Scientist: The target is an LRAT domain-containing protein from Myotis lucifugus: LTFLAVFLQFRGEPNPGDLIEISRIGPSHWALYVGDGYVIHLAPPDEFPGAGSSSMSSVLSPRGKVKRELLSDVVGGCSYRINNHLDLEYSPLPVNKIIRSAEEMVGKEMEYGILNRKREHFVNDLRYGKANSRK
The starting nanobody, numbered sequentially, is: QVQLQESGGGLVQAGGSLRLSCAASGSISSGAPRGWYRQAPGKQRELVAHSRRDREARYADSVKGRFTISRDNAKNTVYLQMNSLKPEDTAVYYCNATGEKNEVYLMFYWGQGTQVTVSS

A model of the two together, with the target as the first chain:
């Protein structure tokens, strides 16, 4: 147990292209590491729906935004790990393509998915490509 | 439990120097990543300098050549030497460390921050 924990401790600094799993109550939050302490992730909406909104669809399907933020800010007081476990099943894209695709997504909006796997699917699509990650 | 304690902040004239210190206590690996971040009023927190075990330090472009991060692993302390200070360096500076929560997971620990004010 102690030897395993020591091995896992030394993987504390991710490499660009790595997937970060952040422990939350309910489904984990996921982010893609892009270097220099930053991640790209599907972030929660800036304001929850219903405040001044006239759209029923925005209340029922809240939209998140893809943001580039400090890993330490996204993690906050939660715990996290590097988790590229789908490497056992799929080949990751070249790192430069992963990063370029992630950067191109910054600012776009999509369904956030409080209780589903949209956030995980987002980062999996970046690392492995959509055709490979949707299983 | 891990605690970080910053010191060395203060008021300094433009062109001056300050040295920030951040001592860590509790169970944290001496080789764990450490960093300095800053937040100016009305702005988002940004990375200033980042150090990992025996690897080249990384710096924000705005501070390269002026700031140097260093560490004393025996004292579990990280330093930020800030030279040629400019008014735009005025901010609360935060120390950060990566540590183990348990045998599998990691987490970040933050200090309370120390104010650096650079007058013109």
């Amino acid at each position: 147990l102690t030897f395993l924990a020591v091995f896992l401790q030394f993987r504390g600094e991710p490499n660009p292209g790595d997937l970060i799993e952040i422990s939350r109550i309910g489904p984990s939050h996921w982010a893609l590491y892009v270097g220099d302490g930053y991640v790209i992730h599907l972030a929660p909406p800036d304001e929850f729906p219903g405040a001044g909104s006239s759209s029923m669809s925005s209340v029922l399907s809240p939209r998140g935004k893809v943001k580039r933020e400090l890993l330490s800010d996204v993690v906050g007081g939660c715990s996290y790990r590097i988790n590229n476990h789908l490497d056992l099943e799929y080949s990751p894209l070249p790192v430069n393509k992963i990063i370029r695709s992630a950067e191109e997504m910054v600012g776009k909006e999509m369904e956030y998915g409080i209780l589903n796997r949209k956030r995980e699917h987002f980062v999996n699509d970046l690392r492995y490509g959509k055709a490979n990650s949707r299983k | 439990q891990v605690q970080l304690q910053e010191s060395g902040g203060g008021l300094v004239q433009a062109g001056g120097s300050l040295r920030l210190s951040c001592a860590a206590s509790g169970s944290i690996s001496s080789g764990a990543p450490r960093g300095w971040y800053r937040q100016a009023p009305g702005k988002q927190r940004e990375l200033v300098a980042h150090s990992r075990r025996d690897r080249e330090a990384r710096y924000a472009d705005s501070v390269k050549g002026r700031f140097t991060i260093s560490r004393d692993n025996a004292k579990n302390t990280v330093y930020l030497q800030m030279n040629s200070l400019k008014p735009e360096d005025t901010a609360v500076y935060y120390c950060n460390a990566t540590g183990e929560k348990n045998e599998v997971y990691l987490m970040f620990y933050w200090g309370q921050g120390t104010q650096v004010t650079v007058s013109s």

Colleague: All structures and binding effects here are computed estimates, untested by experiment.

Scientist: What does K101→R + Y105→F + L106→R do in the binder's CDR3?

Colleague: It is predicted to be deleterious. Originally, K101 grazes target S79, Y105 lies against target S79, Y80 and R81, and L106 touches target G12 and forms a backbone hydrogen bond with Y80. The candidate has no reliable pose, so the responsible substitution is unclear.

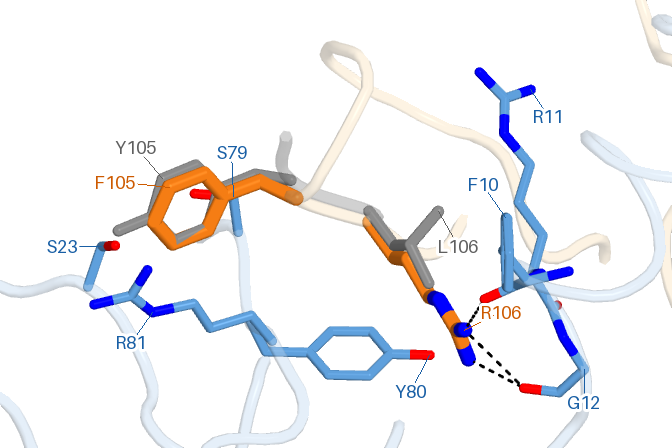
L106→R and Y105→F near target G12, Y80 and R81, with old side chains gray, new ones orange and target residues blue. Here and below, any dashes link polar atoms that lie close in one sampled model; the text goes by what most predictions agree on, which may be fewer bonds.

Scientist: And V104→N + F108→M, also in CDR3?

Colleague: This pair is predicted to be beneficial and becomes the running best. N104 brushes target Y80 as well as R81, while M108 keeps phenylalanine's contacts with target L71, S72 and Y80 but loses V75. These small shifts don't explain the gain.

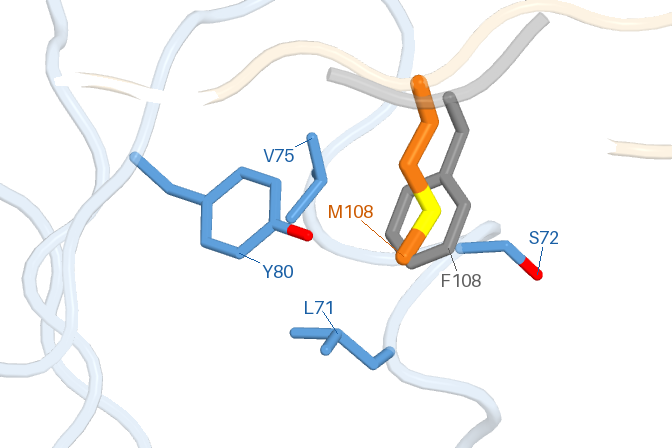
F108→M beside target L71, S72, V75 and Y80.

Scientist: What about R52→V + D54→A in CDR2, with M107→D in CDR3?

Colleague: The predicted effect is neutral, so the running best stands. V52 still touches target E13 but cannot keep arginine's salt bridge, and A54 loses a faint contact with target Q9. D107 replaces packing against target S79 with a hydrogen bond, and binder K101 gains one there too. Gains and losses may cancel.

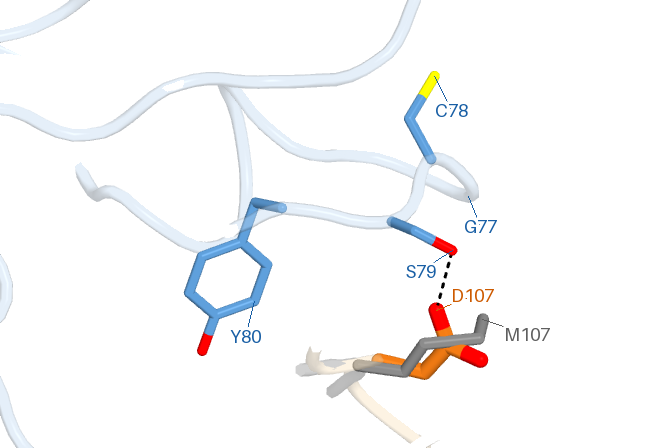
M107→D near target S79.

Scientist: How does P33→A + N104→G fare?

Colleague: It is predicted to be neutral and isn't kept. In CDR1, residue 33 trades target F10 for E13, and binder T98 and L106 also lose F10. Glycine skims target Y80 and R81 as asparagine does, suggesting that side chain matters little.

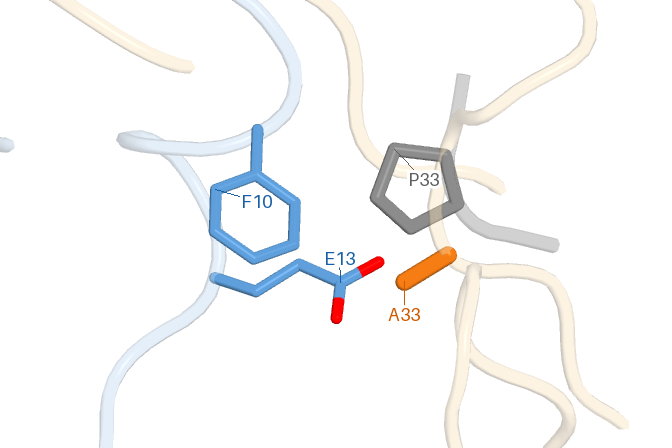
P33→A with target F10 and E13.

Scientist: Next, R58→Q + E100→D?

Colleague: The prediction is deleterious, with no dependable placement. In the running best, CDR2's R58 forms a salt bridge with target D36, and CDR3's E100 rests against target F10. Glutamine lacks the charge and aspartate has less reach, so either could be responsible.

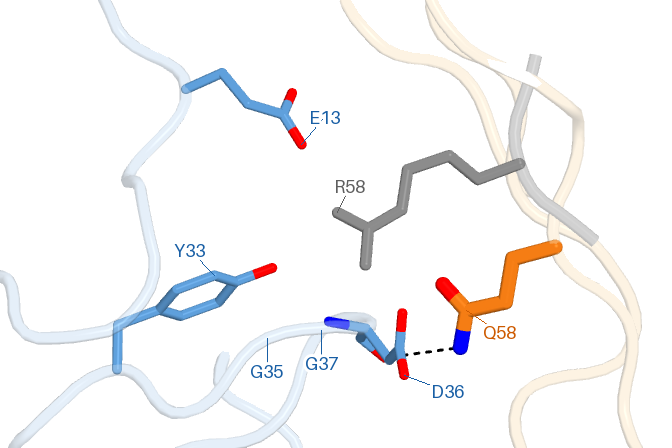
R58→Q near target D36.

Scientist: And H50→N + N104→D?

Colleague: Binding is predicted to be essentially unchanged, and neither is adopted. CDR2's residue 50 gives up a marginal contact with target E13. D104 stays at the fringe of target Y80 and R81, forming no salt bridge despite its charge.

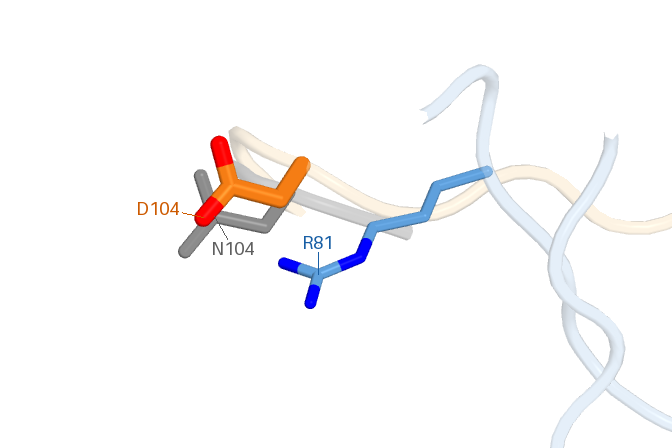
N104→D near target R81.

Scientist: What happens with R58→Q + L106→I?

Colleague: That is predicted to be deleterious, and its pose is uncertain. The charge that pairs with target D36 is removed again. L106 sits against target F10, G12 and Y80, where isoleucine's branch near the backbone might disturb the hydrogen bond to Y80.

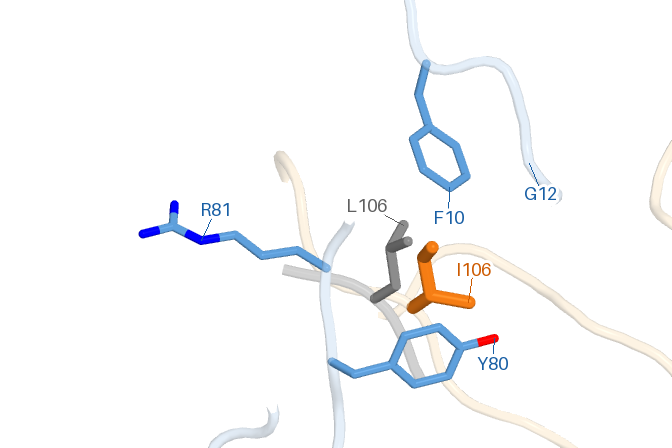
L106→I among target F10, G12 and Y80.

Scientist: How about G31→S + P33→S + R53→K?

Colleague: A deleterious effect is predicted. Beforehand, CDR1's G31 and P33 meet target F10, the glycine only lightly, and CDR2's R53 grazes target V6, L8 and Q9. Serines might alter the loop's shape, but without a credible pose the cause stays open.

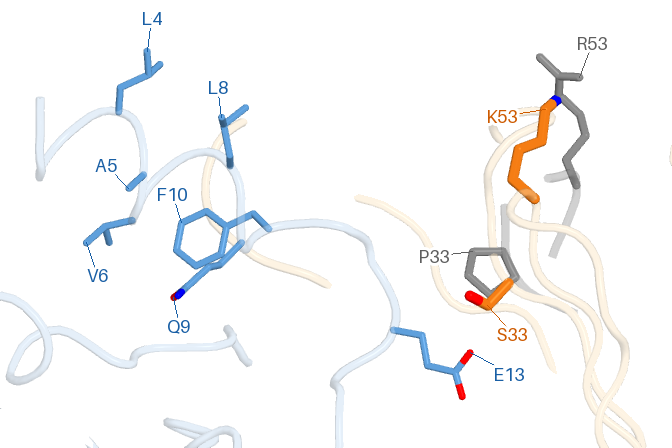
R53→K and P33→S near target L8, Q9 and F10.

Scientist: Then E100→F + Y105→E?

Colleague: This candidate comes out neutral in the predictions and isn't retained. F100 extends its contact from target F10 to R11 and G12. E105 exchanges tyrosine's broad packing for a hydrogen bond to target S79 and a salt bridge with R81. The pairing suits glutamate, yet brings no net gain.

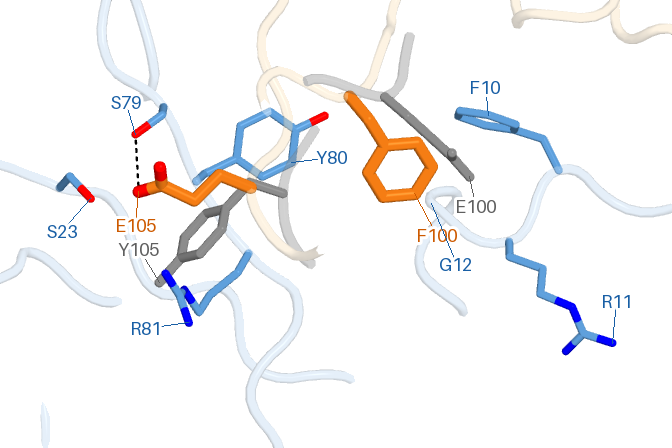
Y105→E and E100→F with target F10, R11, S79 and R81.

Scientist: What of D54→H + L106→T?

Colleague: It is predicted to be strongly deleterious, leaving no trustworthy pose. D54 only skims target Q9, whereas L106 contacts target F10, G12 and Y80. Small, polar threonine may cover that patch poorly, though histidine could contribute.

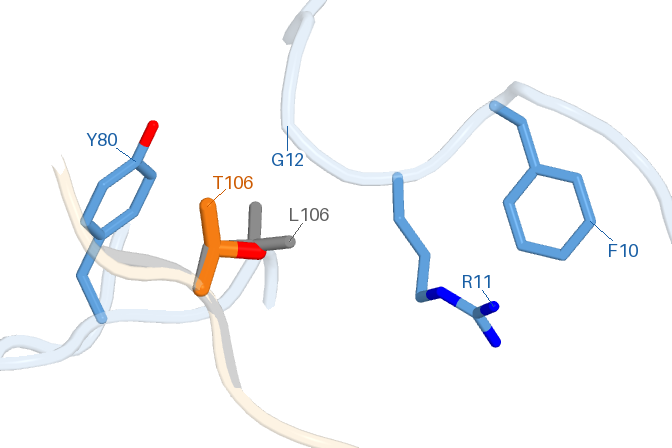
L106→T beside target F10, G12 and Y80.

Scientist: And G31→M + M108→W?

Colleague: Here too the predicted effect is strongly deleterious, and the binder can't be placed reliably. Both add bulk: G31 lies just beside target F10, and M108 nestles against target L71, S72 and Y80. Crowding at either site is plausible.

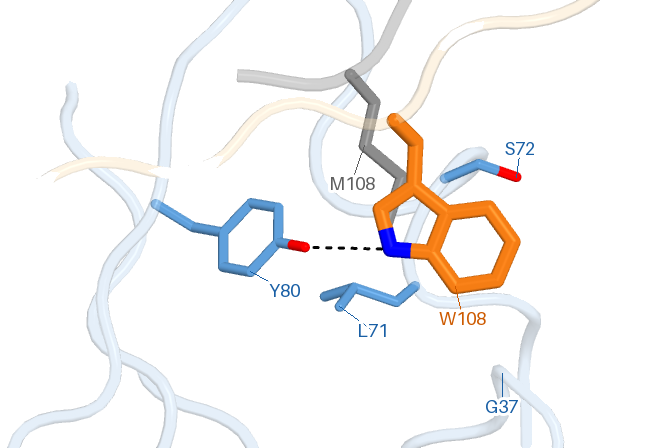
M108→W near target L71, S72 and Y80.

Scientist: What does Y105→E + L106→Y + M108→F give?

Colleague: It is predicted to be beneficial, making it the running best. E105 again bonds to target S79 and R81. Y106 keeps leucine's contacts and the backbone hydrogen bond while adding target R11, and F108 recovers target V75. The rings may cover the surface better, but no substitution earns the credit alone.

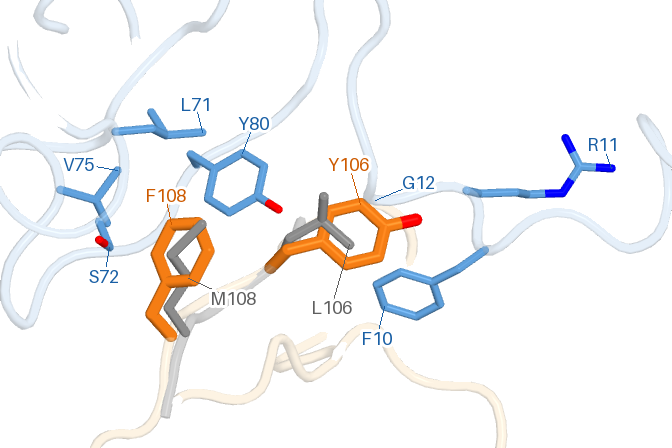
L106→Y and M108→F with target F10, R11, V75 and Y80.

Scientist: What about R58→E + Y106→L?

Colleague: The pair is predicted to be strongly deleterious, with no convincing pose. Glutamate puts a negative charge where arginine pairs with target D36, and leucine removes the ring lying along target F10, R11 and G12. Leucine works in earlier designs, so charge repulsion seems the likelier cause.

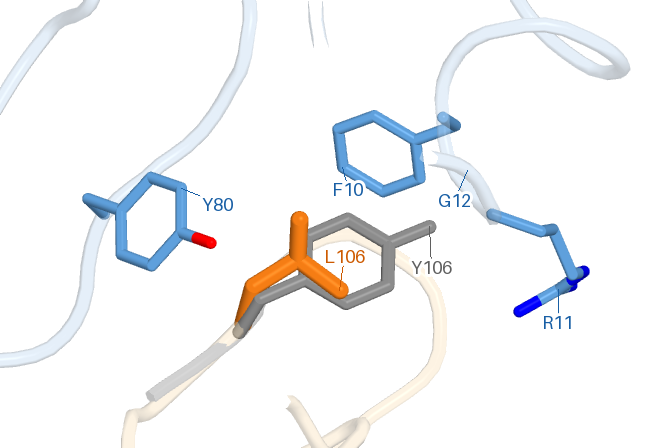
Y106→L near target F10, R11, G12 and Y80.

Scientist: And T98→I + Y106→L?

Colleague: Deleterious, according to the prediction. In CDR3, residue 98 shifts from target F10 to G12. L106 retains target R11 and the Y80 hydrogen bond but loses F10 and G12. Binder P33 also leaves F10, while H50 gains target E13. Uncovering F10 may hurt, although its loss was tolerated with P33→A + N104→G.

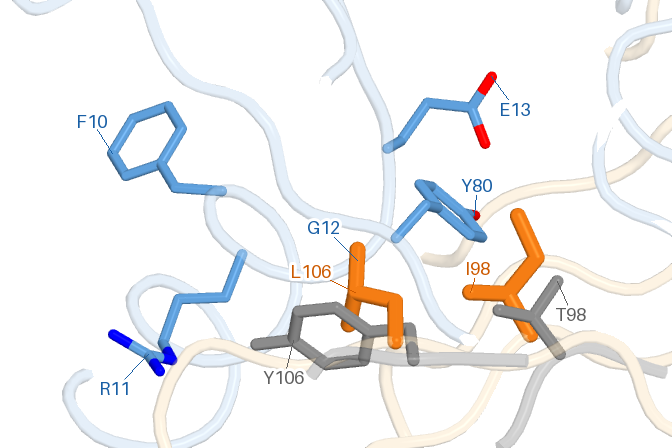
Y106→L and T98→I around target F10, G12 and Y80.

Scientist: How does D54→G + T98→L do?

Colleague: It is predicted to be beneficial and takes over as the running best. Residue 54 has no stable target contact before or after. L98 keeps threonine's contact with target F10 and adds G12, E13 and Y80, although binder Y106 loses F10. Leucine's reach plausibly helps, but glycine could also relax CDR2.

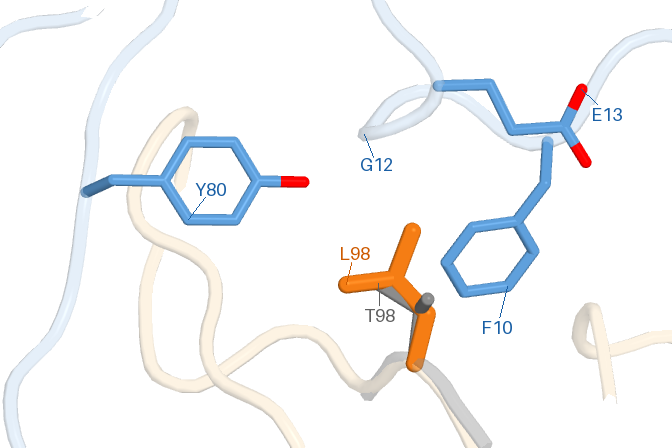
T98→L among target F10, G12, E13 and Y80.

Scientist: And R34→M + R52→Y?

Colleague: The predictions call this beneficial, so both carry forward. CDR1's residue 34 makes no lasting target contact either way. Y52 lies against target E13, as R52 does by this stage without its salt bridge. Binder R55 swaps a hydrogen bond to target Q9 for a salt bridge with E13, framework L47 gains a backbone hydrogen bond to target Y38, and Y106 regains target F10. Binder P33 and L98 lose E13. Any benefit may therefore be indirect.

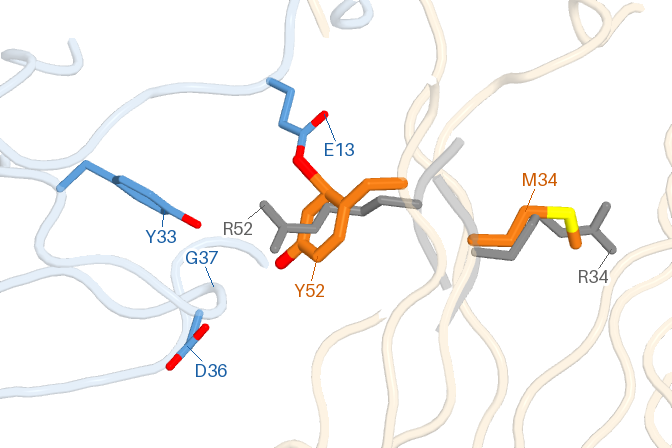
R52→Y and R34→M with target E13, Y33 and D36.

Scientist: What about R53→I + M107→R?

Colleague: This is predicted to be deleterious. R53 hydrogen-bonds to target L8's backbone and leans on F10, whereas isoleucine cannot make that bond and only grazes target F7, L8 and Q9. R107 replaces methionine's packing on target S79 with glancing contacts from G77 to Y80. Both losses could matter.

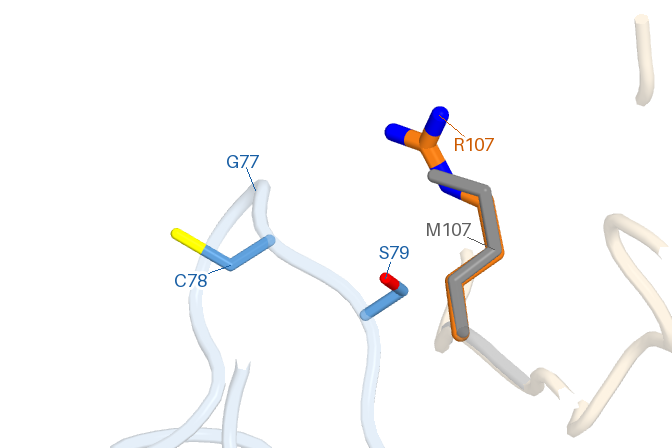
M107→R near target G77, C78 and S79.

Scientist: Which design is best overall?

Colleague: The one carrying R34→M + R52→Y + D54→G + T98→L + V104→N + Y105→E + L106→Y. It is predicted to bind far better than the start, with moderate confidence in its interface: QVQLQESGGGLVQAGGSLRLSCAASGSISSGAPMGWYRQAPGKQRELVAHSYRGREARYADSVKGRFTISRDNAKNTVYLQMNSLKPEDTAVYYCNALGEKNENEYMFYWGQGTQVTVSS

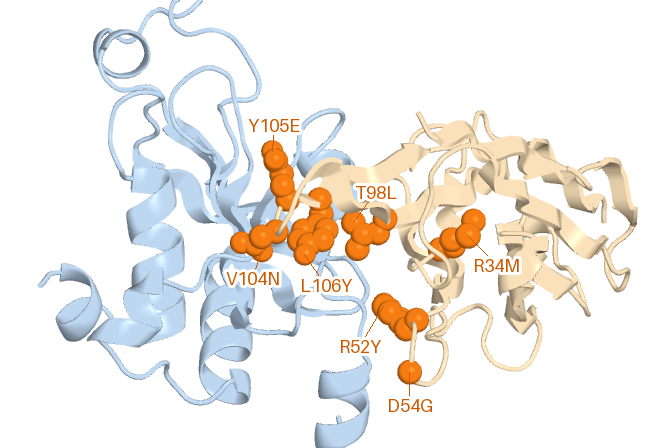
The final complex, with the target pale blue, the binder pale orange and side chains differing from the start as orange spheres.

Scientist: So what does this target want from a binder?

Colleague: The predictions favor a CDR3 with leucine at 98 and tyrosine at 106 covering target F10, G12 and Y80, plus the backbone hydrogen bond from 106 to Y80. Phenylalanine or methionine at 108 suits the target's L71 patch, and E105 and M107 meet target S79, while 104 tolerates several side chains.

They also favor arginines at 45, 55 and 58 facing target D73, E13 and D36, R53 bonding to target L8's backbone, and Y52 against E13. Framework Y37, L47 and W110 supply further contacts.

Avoid removing or reversing the charge at 58, putting arginine, isoleucine or threonine at 106, enlarging 31, or placing tryptophan at 108. Each appears only alongside other substitutions, so these warnings remain inferences.